Designing a minibinder for the leishmanolysin-like peptidase of Crassostrea gigas

Target sequence: MIRLCQNKLLHGYKFPVYTTEVCPRNQEEWDERSLALNCTESNAFICLPNENLTELLEFCYTESRIRIQEGICLFLYKRYSLVDSYDCRGFTYGCPTASHFSDEIFKYPSCVSLGNRCFLSEPFCNR

Starting binder: QFSPEERRRIAEEVRERLGREQGHLPSRYFVFEGIRYIFQSLEQLLKIGEDEEIYDFLYRKYVQ

A model of the two together, with the target as the first chain:
């Protein structure tokens, strides 16, 4: 039951990182979460998977906007507390076809839709 | 004023120099004017470098 689960603060990152069941799906939800976490322009809100693709994470990153190229999705690497990228050109659908910014991730739901340790849009993904 | 071939060679140099410190990562990145640019392929870097200010920054920082 989603409303019975609180967003959990994880340990081992260089800044506060919380698990979430779902990333924001539109601008309004994105802004609500950013405000809830008290993110700023220089520590901008972002929501994306962990490196193992087992959880979605929300946090105020240590930077403002990230410029994301076509053909990639983002994830947070725990070891370095660093946002890094996943080649999504194998997705059956939803891989970004244009460059965009990290505060536009809600426009690309396939980059935040996970199955069993995989992106749902991958043909091999076990749902 | 660089030819497409010269721009590709410069992009290869930039990617190689980033890889010296970032080779353990799947992607490469740099920060320009407070924005982090994440890319994986040379073609993506070439597209980023179509902005002359970014291109000049990369050339000066990593090639010269």

All structures and binding effects described here, however plausible, are computed predictions and have not been measured.

Design 1. What does L25S/Y29H/G34L do to the starting binder, our first baseline? Binder L25 rests against target Y77, Y80 and L82, binder Y29 grazes L82, and the binder's G34 backbone hydrogen-bonds to target S64.

Result: The combination is computed to be strongly unfavorable, with no reliable bound pose. Lost hydrophobic packing or a strained loop at position 34 could be responsible, but the effects cannot be separated.

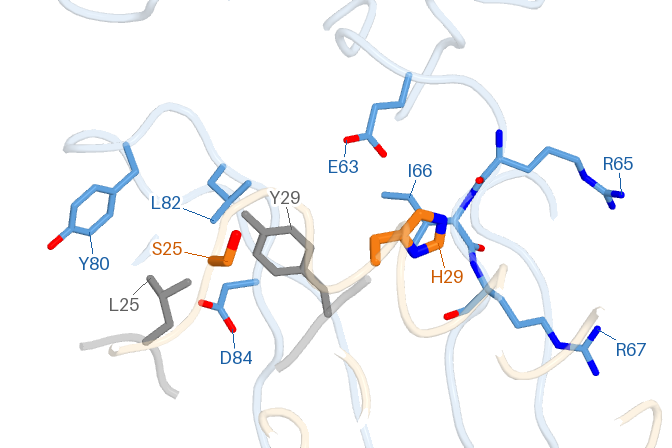
L25S and Y29H overlaid on the baseline pose, with old side chains gray, new ones orange and target residues, including Y80 and L82, blue. These views use one predicted model apiece and draw its polar contacts as dashes; only those that persist from model to model count as bonds in the text.

Design 2. In the binder's second helix, Q44 and I48 touch target Q69, Q44 hydrogen-bonds to the target's E70 backbone, and K47 forms a salt bridge with E70. How does Q44N/K47N/I48N fare?

Result: It is computed to be very unfavorable, and the complex becomes uncertain. Short, neutral asparagines may fail to reach these partners, though no single substitution can be blamed.

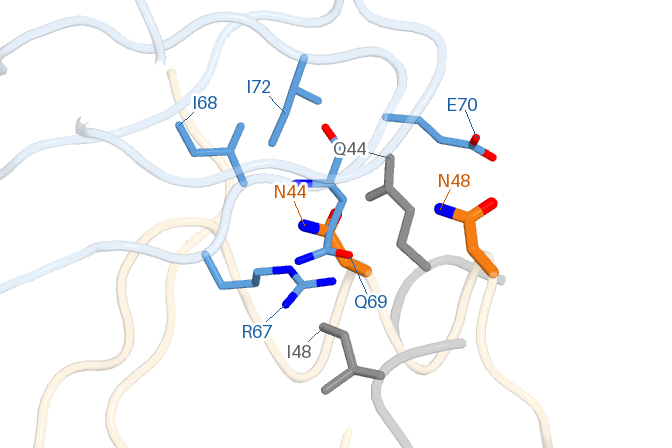
Q44N and I48N overlaid on the baseline pose near target Q69, E70 and I72.

Design 3. What about I48G alone, which removes a binder side chain lying against target Q69?

Result: The change is computed to be neutral, and the baseline stays. G48 makes no lasting contact, and some hydrogen bonds elsewhere disappear. Binder I38, F39 and Q40 gain contacts with target Q69, which may compensate.

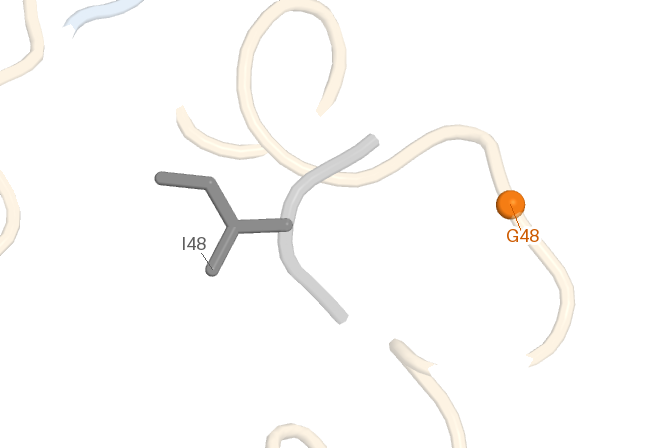
I48G, with the old binder overlaid on the new pose.

Design 4. F39, in the binder's second strand, only brushes target Q69. What follows from F39V?

Result: Valine is computed to be unfavorable, leaving no dependable pose. So light a contact hardly explains this; the ring may support the binder's own fold.

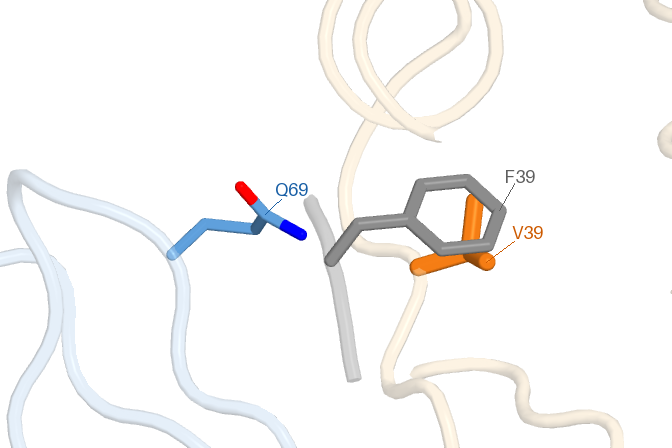
F39V beside target Q69.

Design 5. Binder Q44 touches target Q69 and hydrogen-bonds to the E70 backbone. How does Q44M compare?

Result: This substitution is computed to be favorable and enters the baseline. M44 settles against target I72, and binder I35 meets target R67, while binder S27 and I38 each lose a hydrogen bond. The new packing may outweigh the lost polar contacts in this setting.

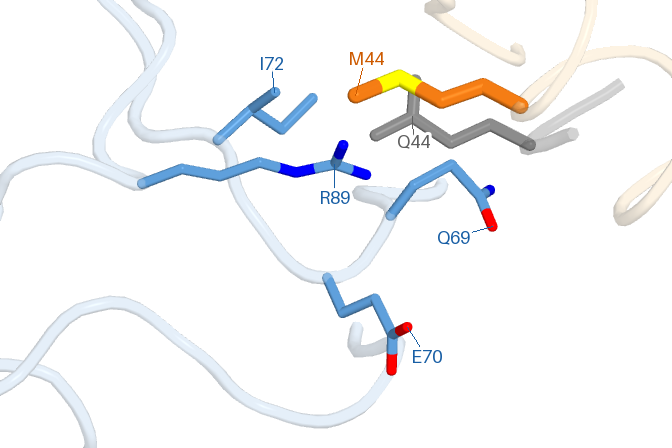
Q44M with target Q69, E70 and I72.

Design 6. Binder loop residue L25 now lies against target Y80 and L82. What is the effect of L25E?

Result: The computed effect is strongly unfavorable, and the binder cannot be placed reliably. A charged carboxylate probably suits this hydrophobic patch poorly.

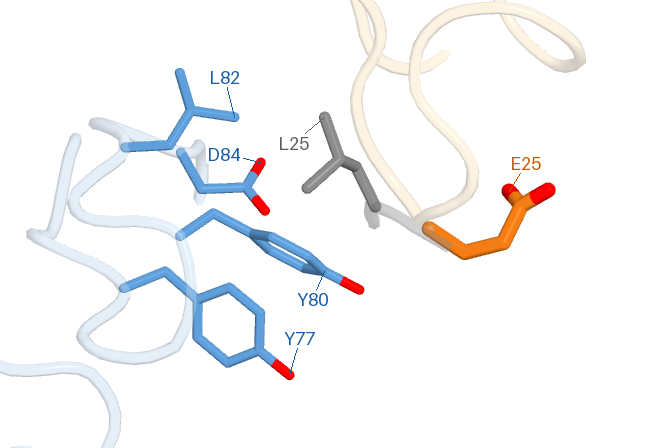
L25E near target Y77, Y80, L82 and D84.

Design 7. What happens with Y37E, where the tyrosine of the binder's second strand leans on target R67?

Result: Glutamate is computed to be highly unfavorable, with no trustworthy pose. Although its charge complements arginine, it apparently cannot replace the broad packing surface of the ring.

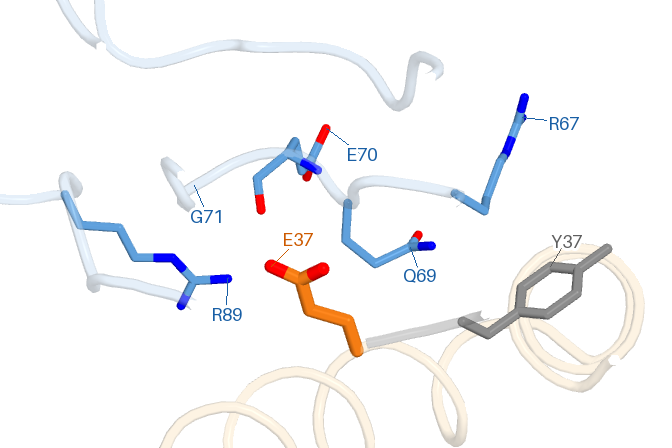
Y37E overlaid on the baseline pose near target R67 and Q69.

Design 8. L25F puts an aromatic ring where the binder's leucine meets target Y80 and L82. Which way does it go?

Result: It is computed to be unfavorable. F25 keeps target L82 but loses Y80, and binder P26 parts from target Y77. Shape seems to matter here as well as hydrophobicity.

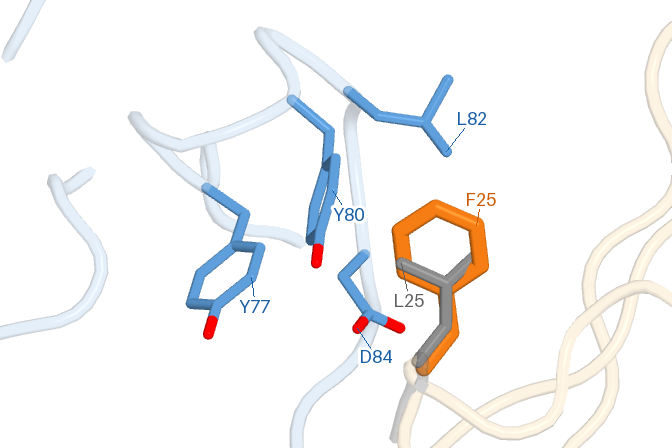
L25F with target Y77, Y80 and L82.

Design 9. Binder S27 hydrogen-bonds to target D84 and S85, binder Y29 rests on target L82, and binder E43 has no stable partner on the target. What does S27A/Y29V/E43Y do?

Result: Together these are computed to be very unfavorable, and no clear pose emerges. Losing the serine hydroxyl is a plausible cause, but the other substitutions may contribute.

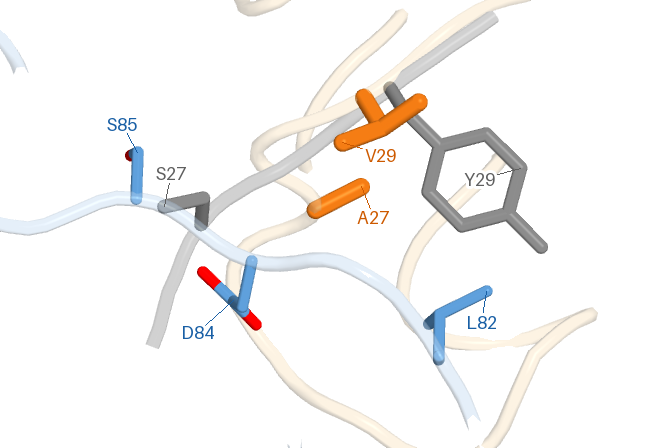
S27A and Y29V overlaid on the baseline pose beside target L82, D84 and S85.

Design 10. H24, in a binder loop, sits against target Y80. How does H24P turn out?

Result: Proline is computed to be strongly unfavorable, leaving the pose unresolved. It removes the imidazole ring and restricts the backbone, either of which could disturb the loop's fit.

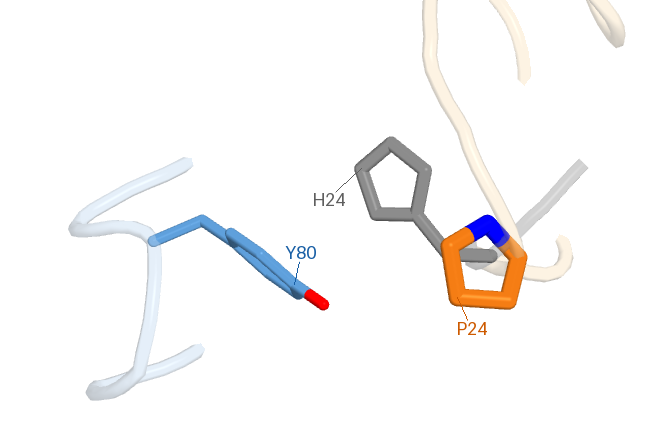
H24P next to target Y80.

Design 11. What if S27Q lengthens the binder side chain that hydrogen-bonds to target D84 and S85?

Result: The outcome is computed to be highly unfavorable, without a reliable complex. Glutamine can also hydrogen-bond, but is probably too long for the spacing that serine fits.

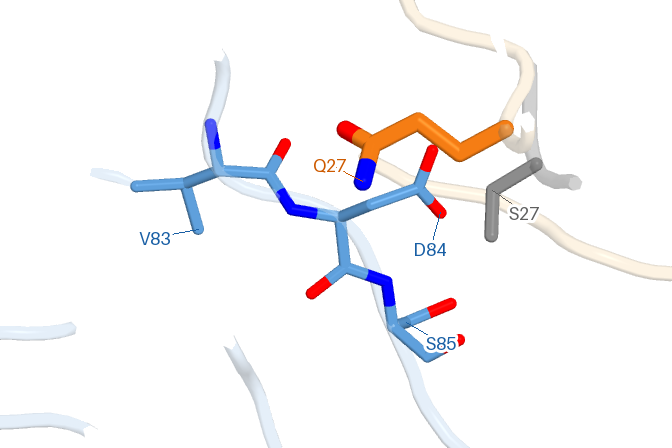
S27Q overlaid on the baseline pose near target V83, D84 and S85.

Design 12. How does L25Y fare in place of the binder leucine that touches target Y80 and L82?

Result: Tyrosine is computed to be very unfavorable, and the binder's placement is uncertain. Taken with phenylalanine and glutamate, this suggests a site suited to a medium-sized aliphatic side chain.

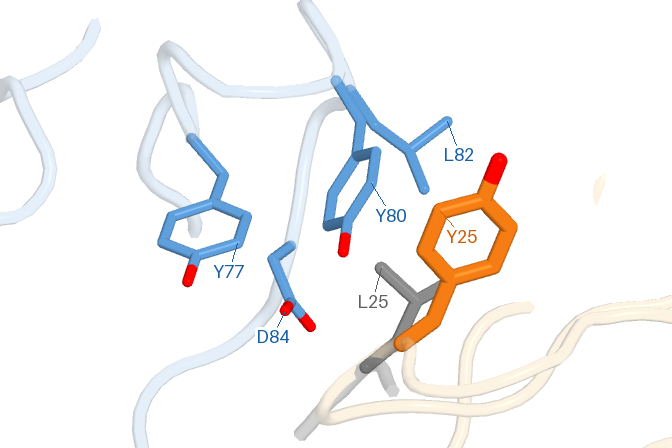
L25Y among target Y77, Y80, L82 and D84.

Design 13. V31, in the binder's first strand, makes only glancing contact with target E63. What comes of V31N?

Result: Asparagine is computed to be strongly favorable and joins M44 in the baseline. N31 hydrogen-bonds to target E63, while binder Q40 loses contact with target I72. Giving the carboxylate a polar partner in place of a nonpolar neighbor likely explains the gain.

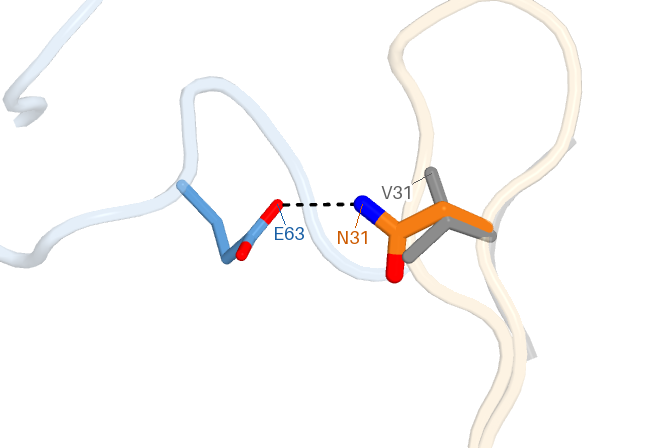
V31N beside target E63.

Design 14. R15, in the binder's first helix, has no persistent contact with the target. Does R15L matter?

Result: Yes, it is computed to be strongly unfavorable. L15 also makes no steady contact, and the shifts elsewhere, mostly gains, do not explain the outcome. Arginine may help stabilize the binder itself.

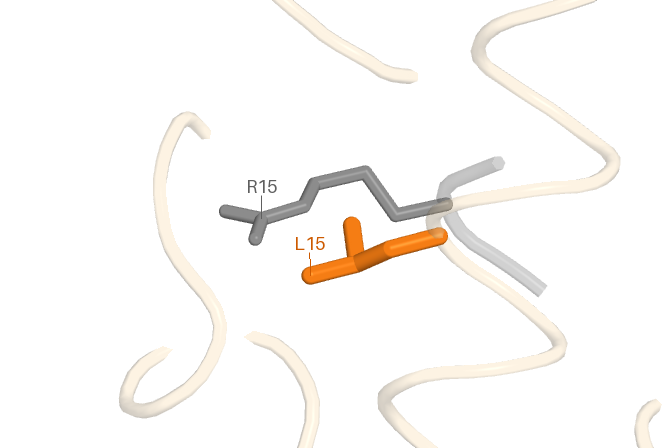
R15L, with no target residue close enough to be shown.

Design 15. Binder R36 forms a salt bridge with target E63, touches I66, and pairs through its backbone with target R65 and R67. What does R36E change?

Result: The charge reversal is computed to be unfavorable. E36 keeps the packing and backbone pairing but brings a negative charge close to target E63, so repulsion in place of attraction is the likely cost.

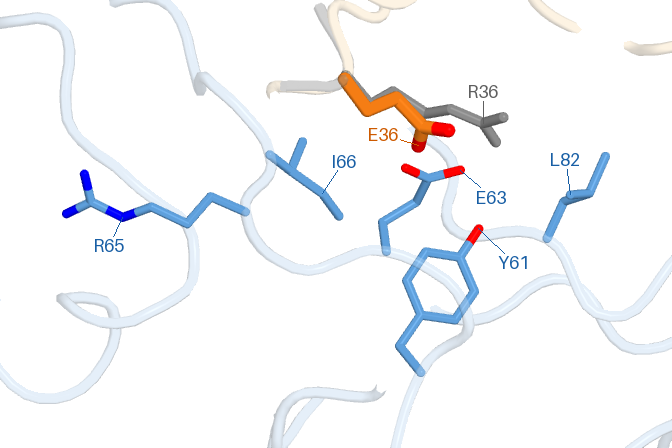
R36E with target E63, R65 and I66.

Design 16. Binder M44 rests on target I72, while G49 and Y55, in the binder's second and third helices, have no steady target contacts. How does M44Q/G49A/Y55I compare?

Result: The trio is computed to be favorable and becomes the baseline. Q44 again touches target Q69 and hydrogen-bonds to the E70 backbone, and binder S27 and I38 recover their hydrogen bonds to the target backbone. Alanine may steady the helix, but no one substitution can take the credit, especially as methionine is preferred in design 5.

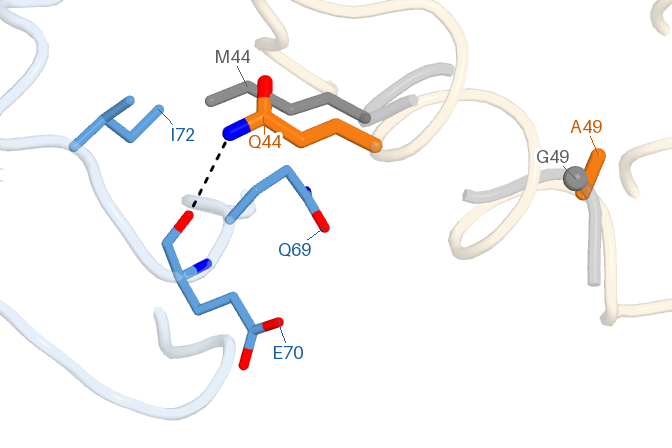
M44Q and G49A near target Q69, E70 and I72.

Design 17. Binder I48 lies against target Q69. What does the larger side chain of I48F bring?

Result: The computed effect is about neutral, so isoleucine stays. F48 touches both R67 and Q69 of the target, yet the added contact brings no predicted advantage. As with glycine, the position appears tolerant.

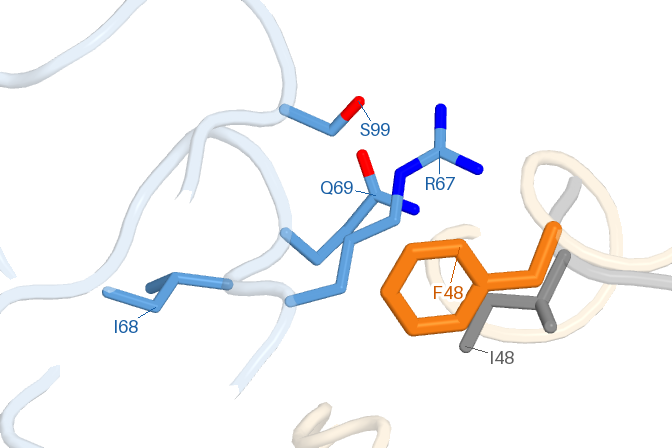
I48F with target R67, I68 and Q69.

The best binder overall is design 16, which carries V31N/G49A/Y55I relative to the start and is computed to be far more favorable, with a confidently modelled interface.

Final binder: QFSPEERRRIAEEVRERLGREQGHLPSRYFNFEGIRYIFQSLEQLLKIAEDEEIIDFLYRKYVQ

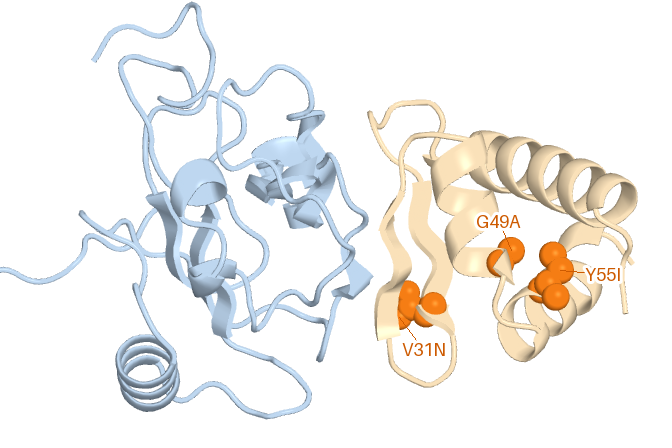
The final complex, with the target pale blue, the binder pale orange and side chains that differ from the start as orange spheres.

For this target, the predictions favor a binder strand whose R36 and I38 backbones pair with target R65 and R67, with aromatic Y37 lying against R67. Around target E63 they favor a positive charge at binder position 36 and a hydrogen-bond donor, asparagine, at 31. In the binder's loop they favor H24 against target Y80, aliphatic L25 against target Y80 and L82, and small, polar S27 at target D84 and S85.

The binder's second helix meets target Q69 and E70 through Q44, K47 and I48 and allows more freedom: position 44 accepts glutamine or methionine, and 48 tolerates glycine or phenylalanine. The predictions disfavor asparagine at all three together, glutamate at binder positions 25, 36 or 37, aromatic rings at 25, proline at 24 and glutamine at 27. They also favor keeping binder R15 and F39, which appear to matter despite having little or no contact with the target.